A minibinder against a putative DNA-binding response regulator from Burkholderia

A phenylalanine, the only aromatic residue of the site, sits on an alanine-rich helix of the target, a putative DNA-binding response regulator from Burkholderia. Leucines extend this nonpolar surface, and arginines and glutamates add charge.

Target sequence: MDAREPTPPLRVFLVDHAAPVRDRLTSLLETIVGVAVVGEAEDVPAALAGILETGADVAVIELRLTGGSGLELISALTRAAPRVVKIVLTNLSGAAFRAACSEAGADFFFDKTADVDAACRTVRTLASAHRPSAAE

Starting binder sequence: DDDAPLNLRYNPEAGAYILRVEGPDGGRLPLIIAPEDTAEDLRGLIREAWRFLRANFEAEEAEILGRFLASKMTEAWERLQA

This is the structural model for those sequences.
């Protein structure tokens, strides 16, 4: 049986211009064992600074932001913090946006209207992998 | 992926970057960014990309994609100048 030691949670940062969306995502994500929402931002400069300052492991990113776009943030994170997992969760889910996000370095892409459960499952999987396993 | 509806790739045979964008209704943009392009030439290519995006995407979508493409095209051109 896995011997559960207290381990630091997977740290998730939320980037979305809409407070009700951030509140809902926080509620959903904090039901996942081993996940903590460590910060949030509405624009690219605040998101980049916050992700770096909090040491976030995962960023959940909307493309439509106040004063910039999530594509700009993804590009900046790929350069400045390549180990941060970049999960796109967006209403702008057309094929060109999926391709642009991949080009920018996104790790996962989800349609906000259809795929929130899939996004949450991805975070759960990352949280499970985040806890070091005991040597077998 | 070379067939993705938005990609920017260096082509070694051409010695240039090739930008391809496909709109939701199948309209296509091909552009070439070459080492002999001046900064003014690059600005013209970026304007052409913006025109395509505004003609083929909703206004907000075109803005988001256009800012992204302008940045990537500039980076590609700068690599060719190095």
């Amino acid at each position: 049986m896995d011997a559960r030691e207290p381990t630091p949670p997977l740290r998730v940062f939320l980037v979305d211009h809409a407070a009700p969306v951030r509140d809902r995502l926080t509620s959903l994500l904090e039901t996942i064992v081993g996940v903590a929402v460590v910060g949030e931002a509405e624009d690219v400069p605040a998101a980049l600074a916050g992700i770096l300052e909090t040491g976030a492991d995962v960023a959940v990113i909307e493309l439509r932001l106040t004063g910039g776009s999530g594509l700009e943030l993804i590009s900046a994170l790929t350069r400045a913090a390549p180990r941060v997992v970049k999960i796109v969760l967006t209403n702008l889910s057309g094929a060109a946006f999926r391709a642009a996000c991949s080009e920018a370095g996104a790790d996962f892409f989800f349609d906000k209207t259809a795929d929130v459960d899939a996004a949450c499952r991805t975070v759960r999987t990352l949280a499970s992998a985040h806890r070091p396993s005991a040597a077998e | 992926d070379d067939d993705a509806p938005l990609n920017l790739r260096y082509n070694p045979e051409a010695g240039a970057y090739i930008l391809r964008v496909e709109g939701p209704d199948g309209g296509r943009l091909p552009l070439i960014i070459a080492p002999e392009d001046t900064a003014e030439d690059l600005r013209g290519l970026i304007r052409e990309a913006w025109r395509f995006l505004r003609a083929n995407f909703e206004a907000e979508e075109a803005e988001i994609l256009g800012r992204f493409l302008a940045s990537k095209m500039t980076e590609a051109w700068e690599r060719l100048q190095a």

In the 82-residue starting design, the binder's second helix lays Glu61, Ile64 and Leu65 against that phenylalanine, target Phe97. The same helix brings Phe68 to the interface and forms salt bridges with target Arg64, Glu72 and Arg79. Binder Pro5, Leu6 and Phe57 meet the target's alanines, while binder Arg9 pairs with target Glu103.

All structures and changes in binding described here are computed by a model, and none is measured. Each candidate is made from the running best and compared with it, and edits always refer to the binder.

1. E61P puts proline into the second helix in place of Glu61, which lies against target Phe97. Computed binding goes down sharply, and the starting design remains the running best. The model finds no reliable placement for this candidate. Proline lacks the backbone hydrogen needed for helical hydrogen bonding, so it probably distorts the helix where it meets the target.

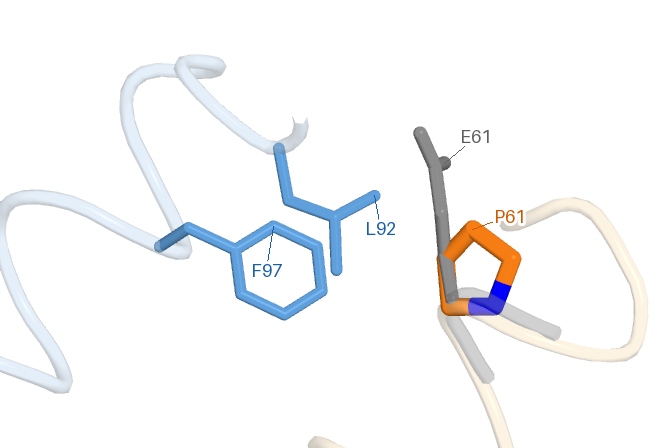
E61P is shown with the old side chain in gray, the new one in orange, and target Leu92 and Phe97 in blue. Only one of the repeated predictions is pictured each time, with dashes for its possible hydrogen bonds; the description keeps to bonds found in a majority of the models.

2. E61W/K72S changes Glu61, the neighbor of target Phe97, together with Lys72, which only grazes target Ser75 from farther along the helix. The candidate ranks far lower and is dropped. Its bound arrangement is uncertain. Tryptophan may be too bulky beside the target's ring, but its effect cannot be separated from that of serine, a poorer helix former than lysine.

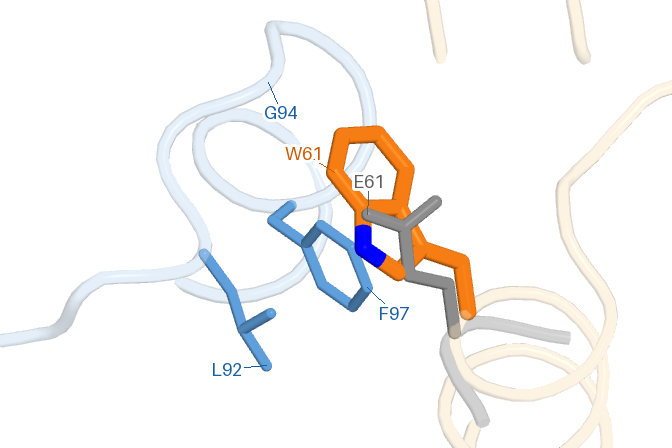
E61W appears with target Leu92, Gly94 and Phe97.

3. N11D gives a negative charge to position 11 in the first strand, where asparagine makes no lasting contact with the target. The edit is predicted to strengthen binding and is carried forward. Asp11 has no consistent target partner either, so the contacts do not explain the gain.

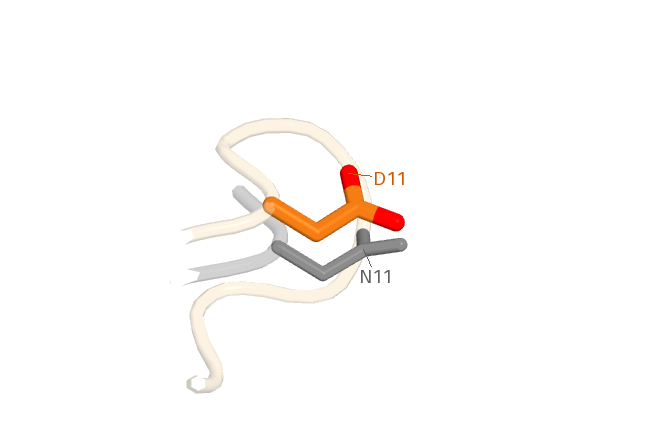
N11D is shown with no target residue close enough to draw.

4. L6F enlarges Leu6, a first-strand residue resting on target Ala100. The modelled interface deteriorates greatly, and leucine stays. Phe6 reaches target Ala99, Ala100 and Glu103, but that glutamate loses both its salt bridge to binder Arg9 and its contact with binder Phe68. The larger ring seems to gain its contacts at the expense of its neighbors.

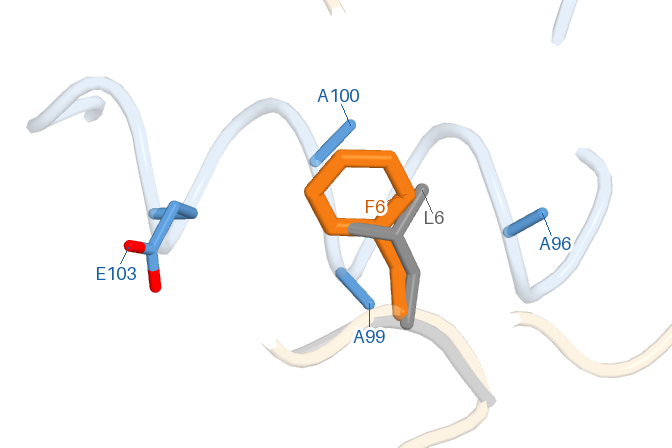
L6F is seen beside target Ala96, Ala99, Ala100 and Glu103.

5. E60W/F68L alters the second helix at Glu60, which lies along target Arg64 and forms a salt bridge with it, and at Phe68, which covers target Leu71, Ala100, Glu103 and Ala104. Computed binding falls steeply, and neither edit is kept. No dependable complex emerges. The missing charge, the smaller side chain at 68, or both could be responsible.

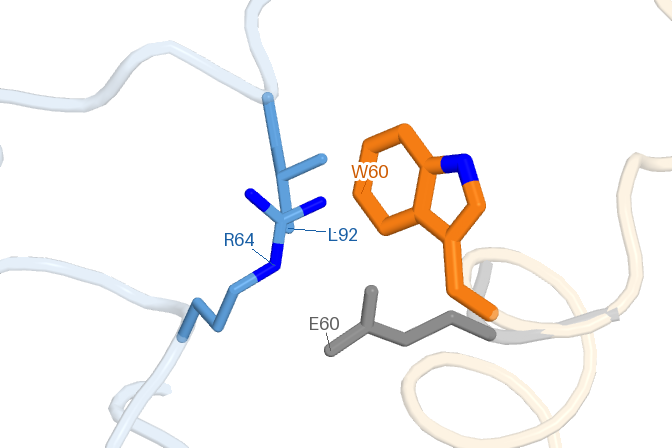
E60W is overlaid on the earlier design's pose, near target Arg64 and Leu92.

6. E60Q/F68V exchanges the acidic partner of target Arg64 for an amide, and the ring spanning target Leu71 and Ala104 for valine. The pair ranks far below the running best and is set aside. The model cannot place it with confidence. Glutamine keeps glutamate's shape without its charge, and valine is short and poorly suited to helices, so either edit may contribute.

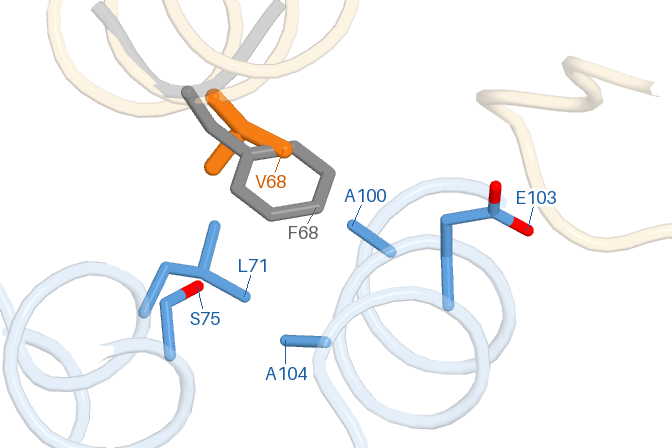
F68V is laid onto the earlier pose, among target Leu71, Ser75, Ala100, Glu103 and Ala104.

7. R67N replaces Arg67, which forms a salt bridge from the second helix to target Glu72. Computed binding is essentially unchanged, and the running best keeps its arginine. Asn67 holds no steady contact with the target. The bridge apparently adds little, as is common where water competes for exposed charges.

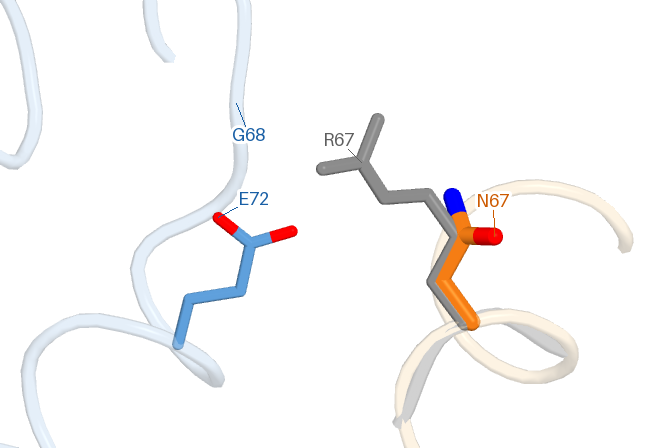
R67N appears with target Gly68 and Glu72.

8. P5A/A14E changes two loop residues: Pro5, which touches target Ala95 and Ala99, and Ala14, which has no regular target contact. The modelled interface improves, and both edits join N11D in the running best. Ala5 sits against target Ala95 and Ala96, while Glu14 finds no stable partner. The salt bridges from binder Arg9 to target Glu103 and from binder Glu75 to target Arg79 disappear. A more flexible loop may settle better on the target's alanines, but neither edit can be credited alone.

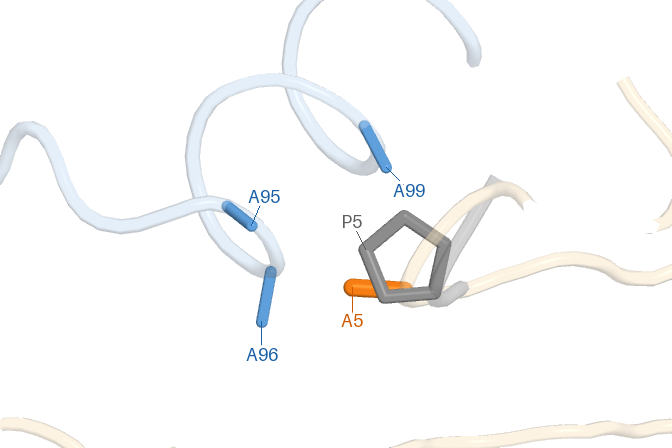
P5A is shown beside target Ala95, Ala96 and Ala99.

9. E61P is now made in the updated running best, where Glu61 still meets target Phe97. It is predicted to weaken binding severely and is discarded. This time a complex is defined, with Pro61 touching target Phe97 and binder Glu75 again paired with target Arg79. Since the contact survives, the cost probably lies in the strain proline puts on the helix.

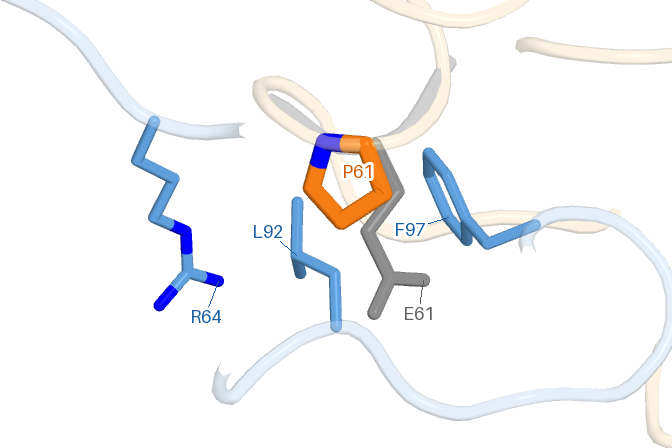
E61P is seen with target Arg64, Leu92 and Phe97.

10. I64P/F68L replaces Ile64, which rests on target Ser69 and Phe97, and Phe68, which lies a helical turn away over target Leu71 and Ala100. The candidate ranks much lower and is not retained. No trustworthy binding mode is found. Both edits remove nonpolar surface, and proline may also bend the helix, but their separate effects are unknown.

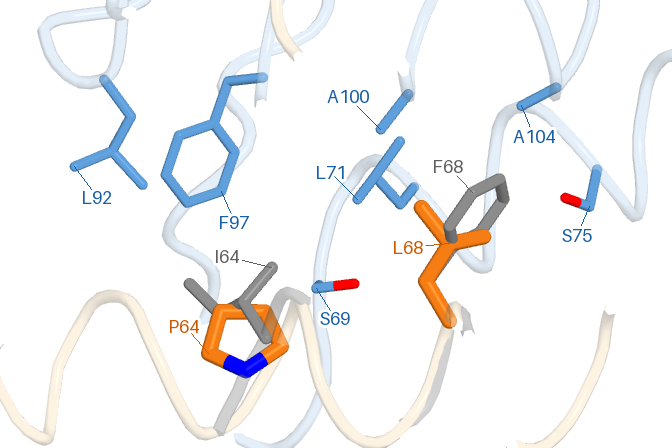
I64P/F68L is superposed on the earlier pose, with target residues including Ser69, Leu71, Phe97 and Ala100.

11. E60D/I64N shortens the acid paired with target Arg64 and puts an amide where isoleucine meets target Ser69 and Phe97. A large drop in computed binding leaves the running best as it is. The binder's position on the target is unresolved. Asparagine is plausibly too polar to bury against the target's ring, though aspartate's shorter reach could also matter.

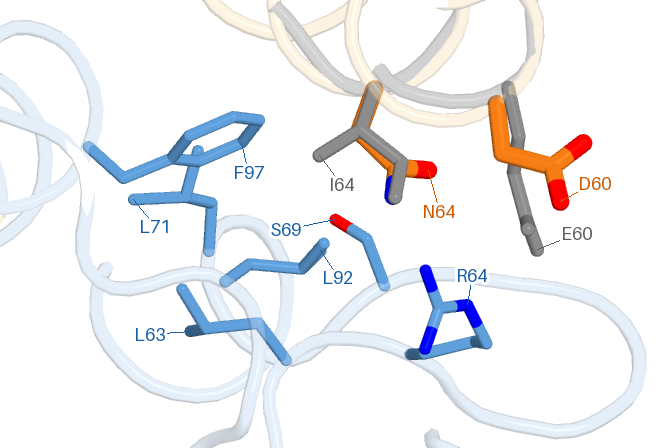
E60D/I64N is laid onto the earlier pose, with target residues including Arg64, Ser69 and Phe97.

12. F57Y adds a hydroxyl to Phe57, a loop residue leaning on target Ala96. Computed binding goes down, so phenylalanine is kept. Tyr57 holds the same contact, while binder Glu61 gains one with target Leu92 and binder Leu65 with target Ala96. These additions do not account for the decline, which might reflect the cost of drawing a hydroxyl out of water.

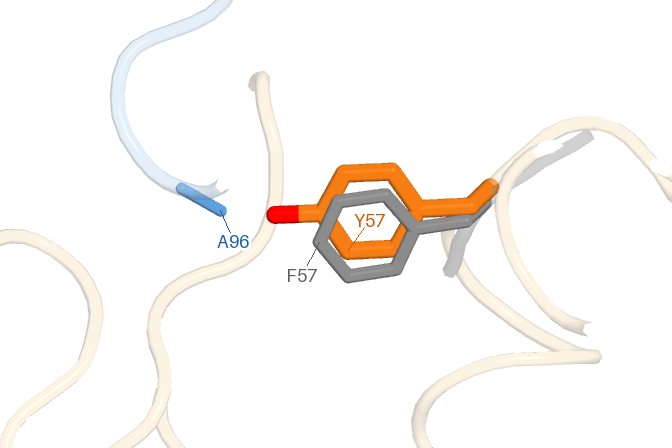
F57Y appears next to target Ala96.

13. L65D introduces an acid into the second helix at Leu65, which presses against target Phe97. The edit is predicted to weaken binding greatly and is rejected. The model settles on no clear complex. A short, charged side chain probably cannot replace leucine's hydrophobic contact with the ring, and it would be costly to bury.

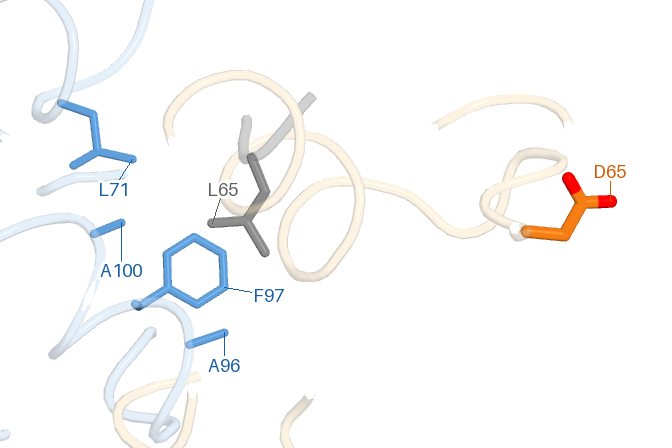
L65D is overlaid on the earlier pose, near target Leu71, Ala96, Phe97 and Ala100.

14. L65Y/F68T puts tyrosine in place of the leucine on target Phe97, and threonine in place of the ring over target Leu71, Ala100, Glu103 and Ala104. The candidate ranks far lower and goes no further. Its contacts cannot be reliably assigned. Crowding at 65 and an underfilled space at 68 are both plausible causes.

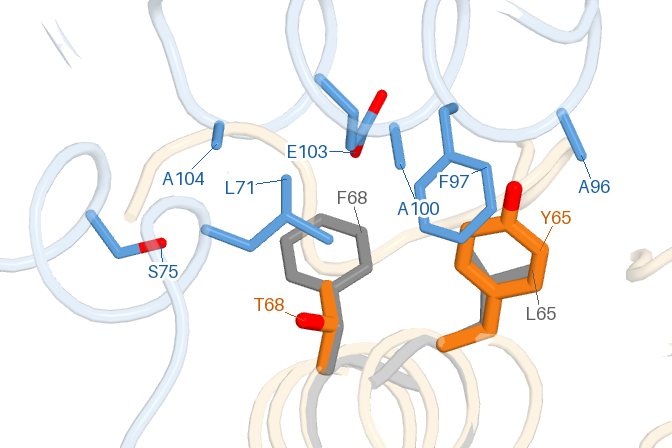
L65Y/F68T is placed on the earlier pose, with target residues including Leu71, Phe97, Ala100 and Ala104.

15. L65W exchanges the same leucine, still against target Phe97, for the largest aromatic side chain. Computed binding drops heavily, and Leu65 remains. No convincing bound pose results. Taken with the aspartate and tyrosine variants, this suggests that the position needs moderate size as well as nonpolar character.

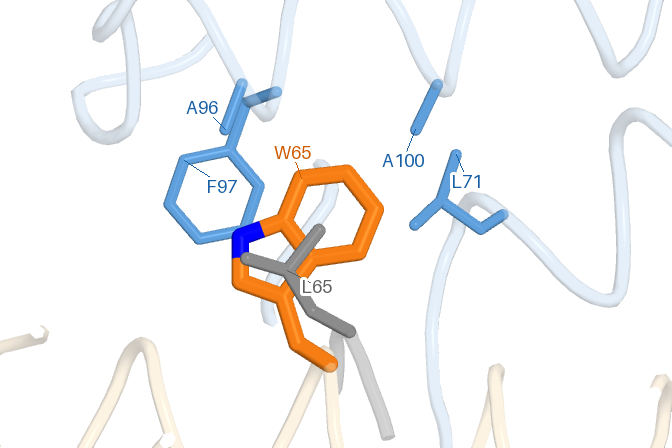
L65W is shown with target Leu71, Ala96, Phe97 and Ala100.

16. P30K replaces Pro30, a third-strand residue with no persistent target contact. The candidate ranks higher and becomes the running best. Lys30 makes no steady contact either, but the salt bridge between binder Arg9 and target Glu103 returns. The effect is presumably indirect, perhaps because a strand without proline supports the binder's fold better.

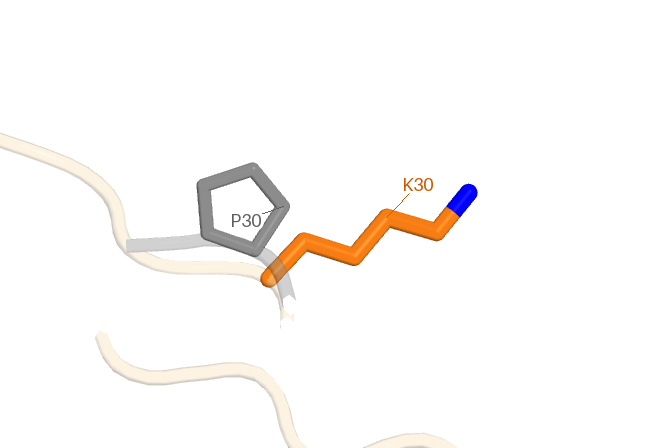
P30K appears with no target residue near enough to be drawn.

17. L6F is made again, now alongside Ala5, Glu14 and Lys30, replacing the leucine on target Ala100. The modelled interface deteriorates, and the edit is left out. Phe6 once more touches target Ala99, Ala100 and Glu103. No neighboring contacts are lost, which may explain why the penalty is smaller than before, but the ring appears to fit less well than leucine in both settings.

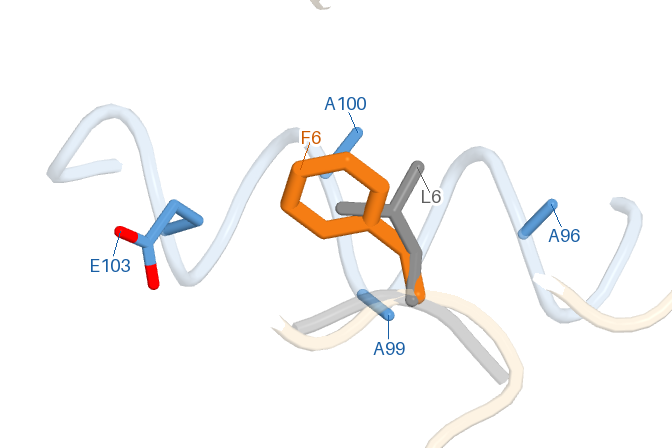
L6F is drawn beside target Ala96, Ala99, Ala100 and Glu103.

The best design overall is candidate 16, which carries P5A/N11D/A14E/P30K. It ranks far higher than the start, and its interface is predicted with confidence.

Final binder sequence: DDDAALNLRYDPEEGAYILRVEGPDGGRLKLIIAPEDTAEDLRGLIREAWRFLRANFEAEEAEILGRFLASKMTEAWERLQA

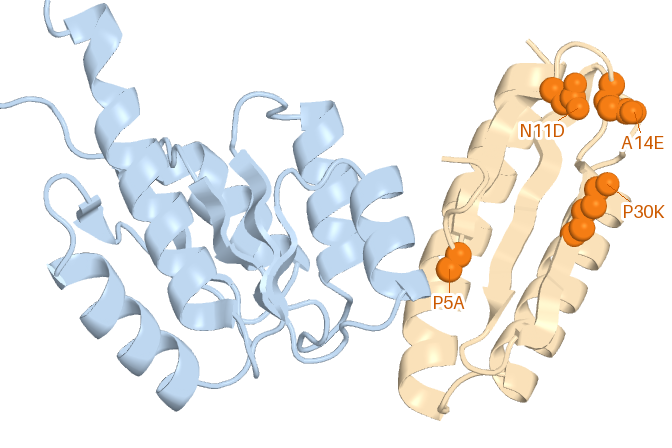
The final complex is shown with the target in pale blue, the binder in pale orange, and the side chains that differ from the start as orange spheres.

Against this target, the predictions favor an unbroken helix with a closely fitted nonpolar face. Binder Ile64 and Leu65 lie against target Phe97 alongside Glu61, and binder Phe68 covers target Leu71, Ala100, Glu103 and Ala104. The case for a medium-sized hydrophobic residue at 65 rests on single edits. Support for Ile64, for an aromatic ring at 68 and for Glu60 opposite target Arg64 comes only from paired edits.

On the target's alanines, the predictions prefer leucine to phenylalanine at binder position 6, and phenylalanine to tyrosine at 57. Binder Arg9, Arg67 and Glu75 pair with target Glu103, Glu72 and Arg79 in the final model, yet each bridge is absent from some candidate that ranks no lower than its parent. Proline in the contact helix, charge or bulk at 65 and a bulky ring at 6 are all disfavored. The computed gains come from loop and strand edits, mostly without direct target contact, that leave the nonpolar face of the helix intact.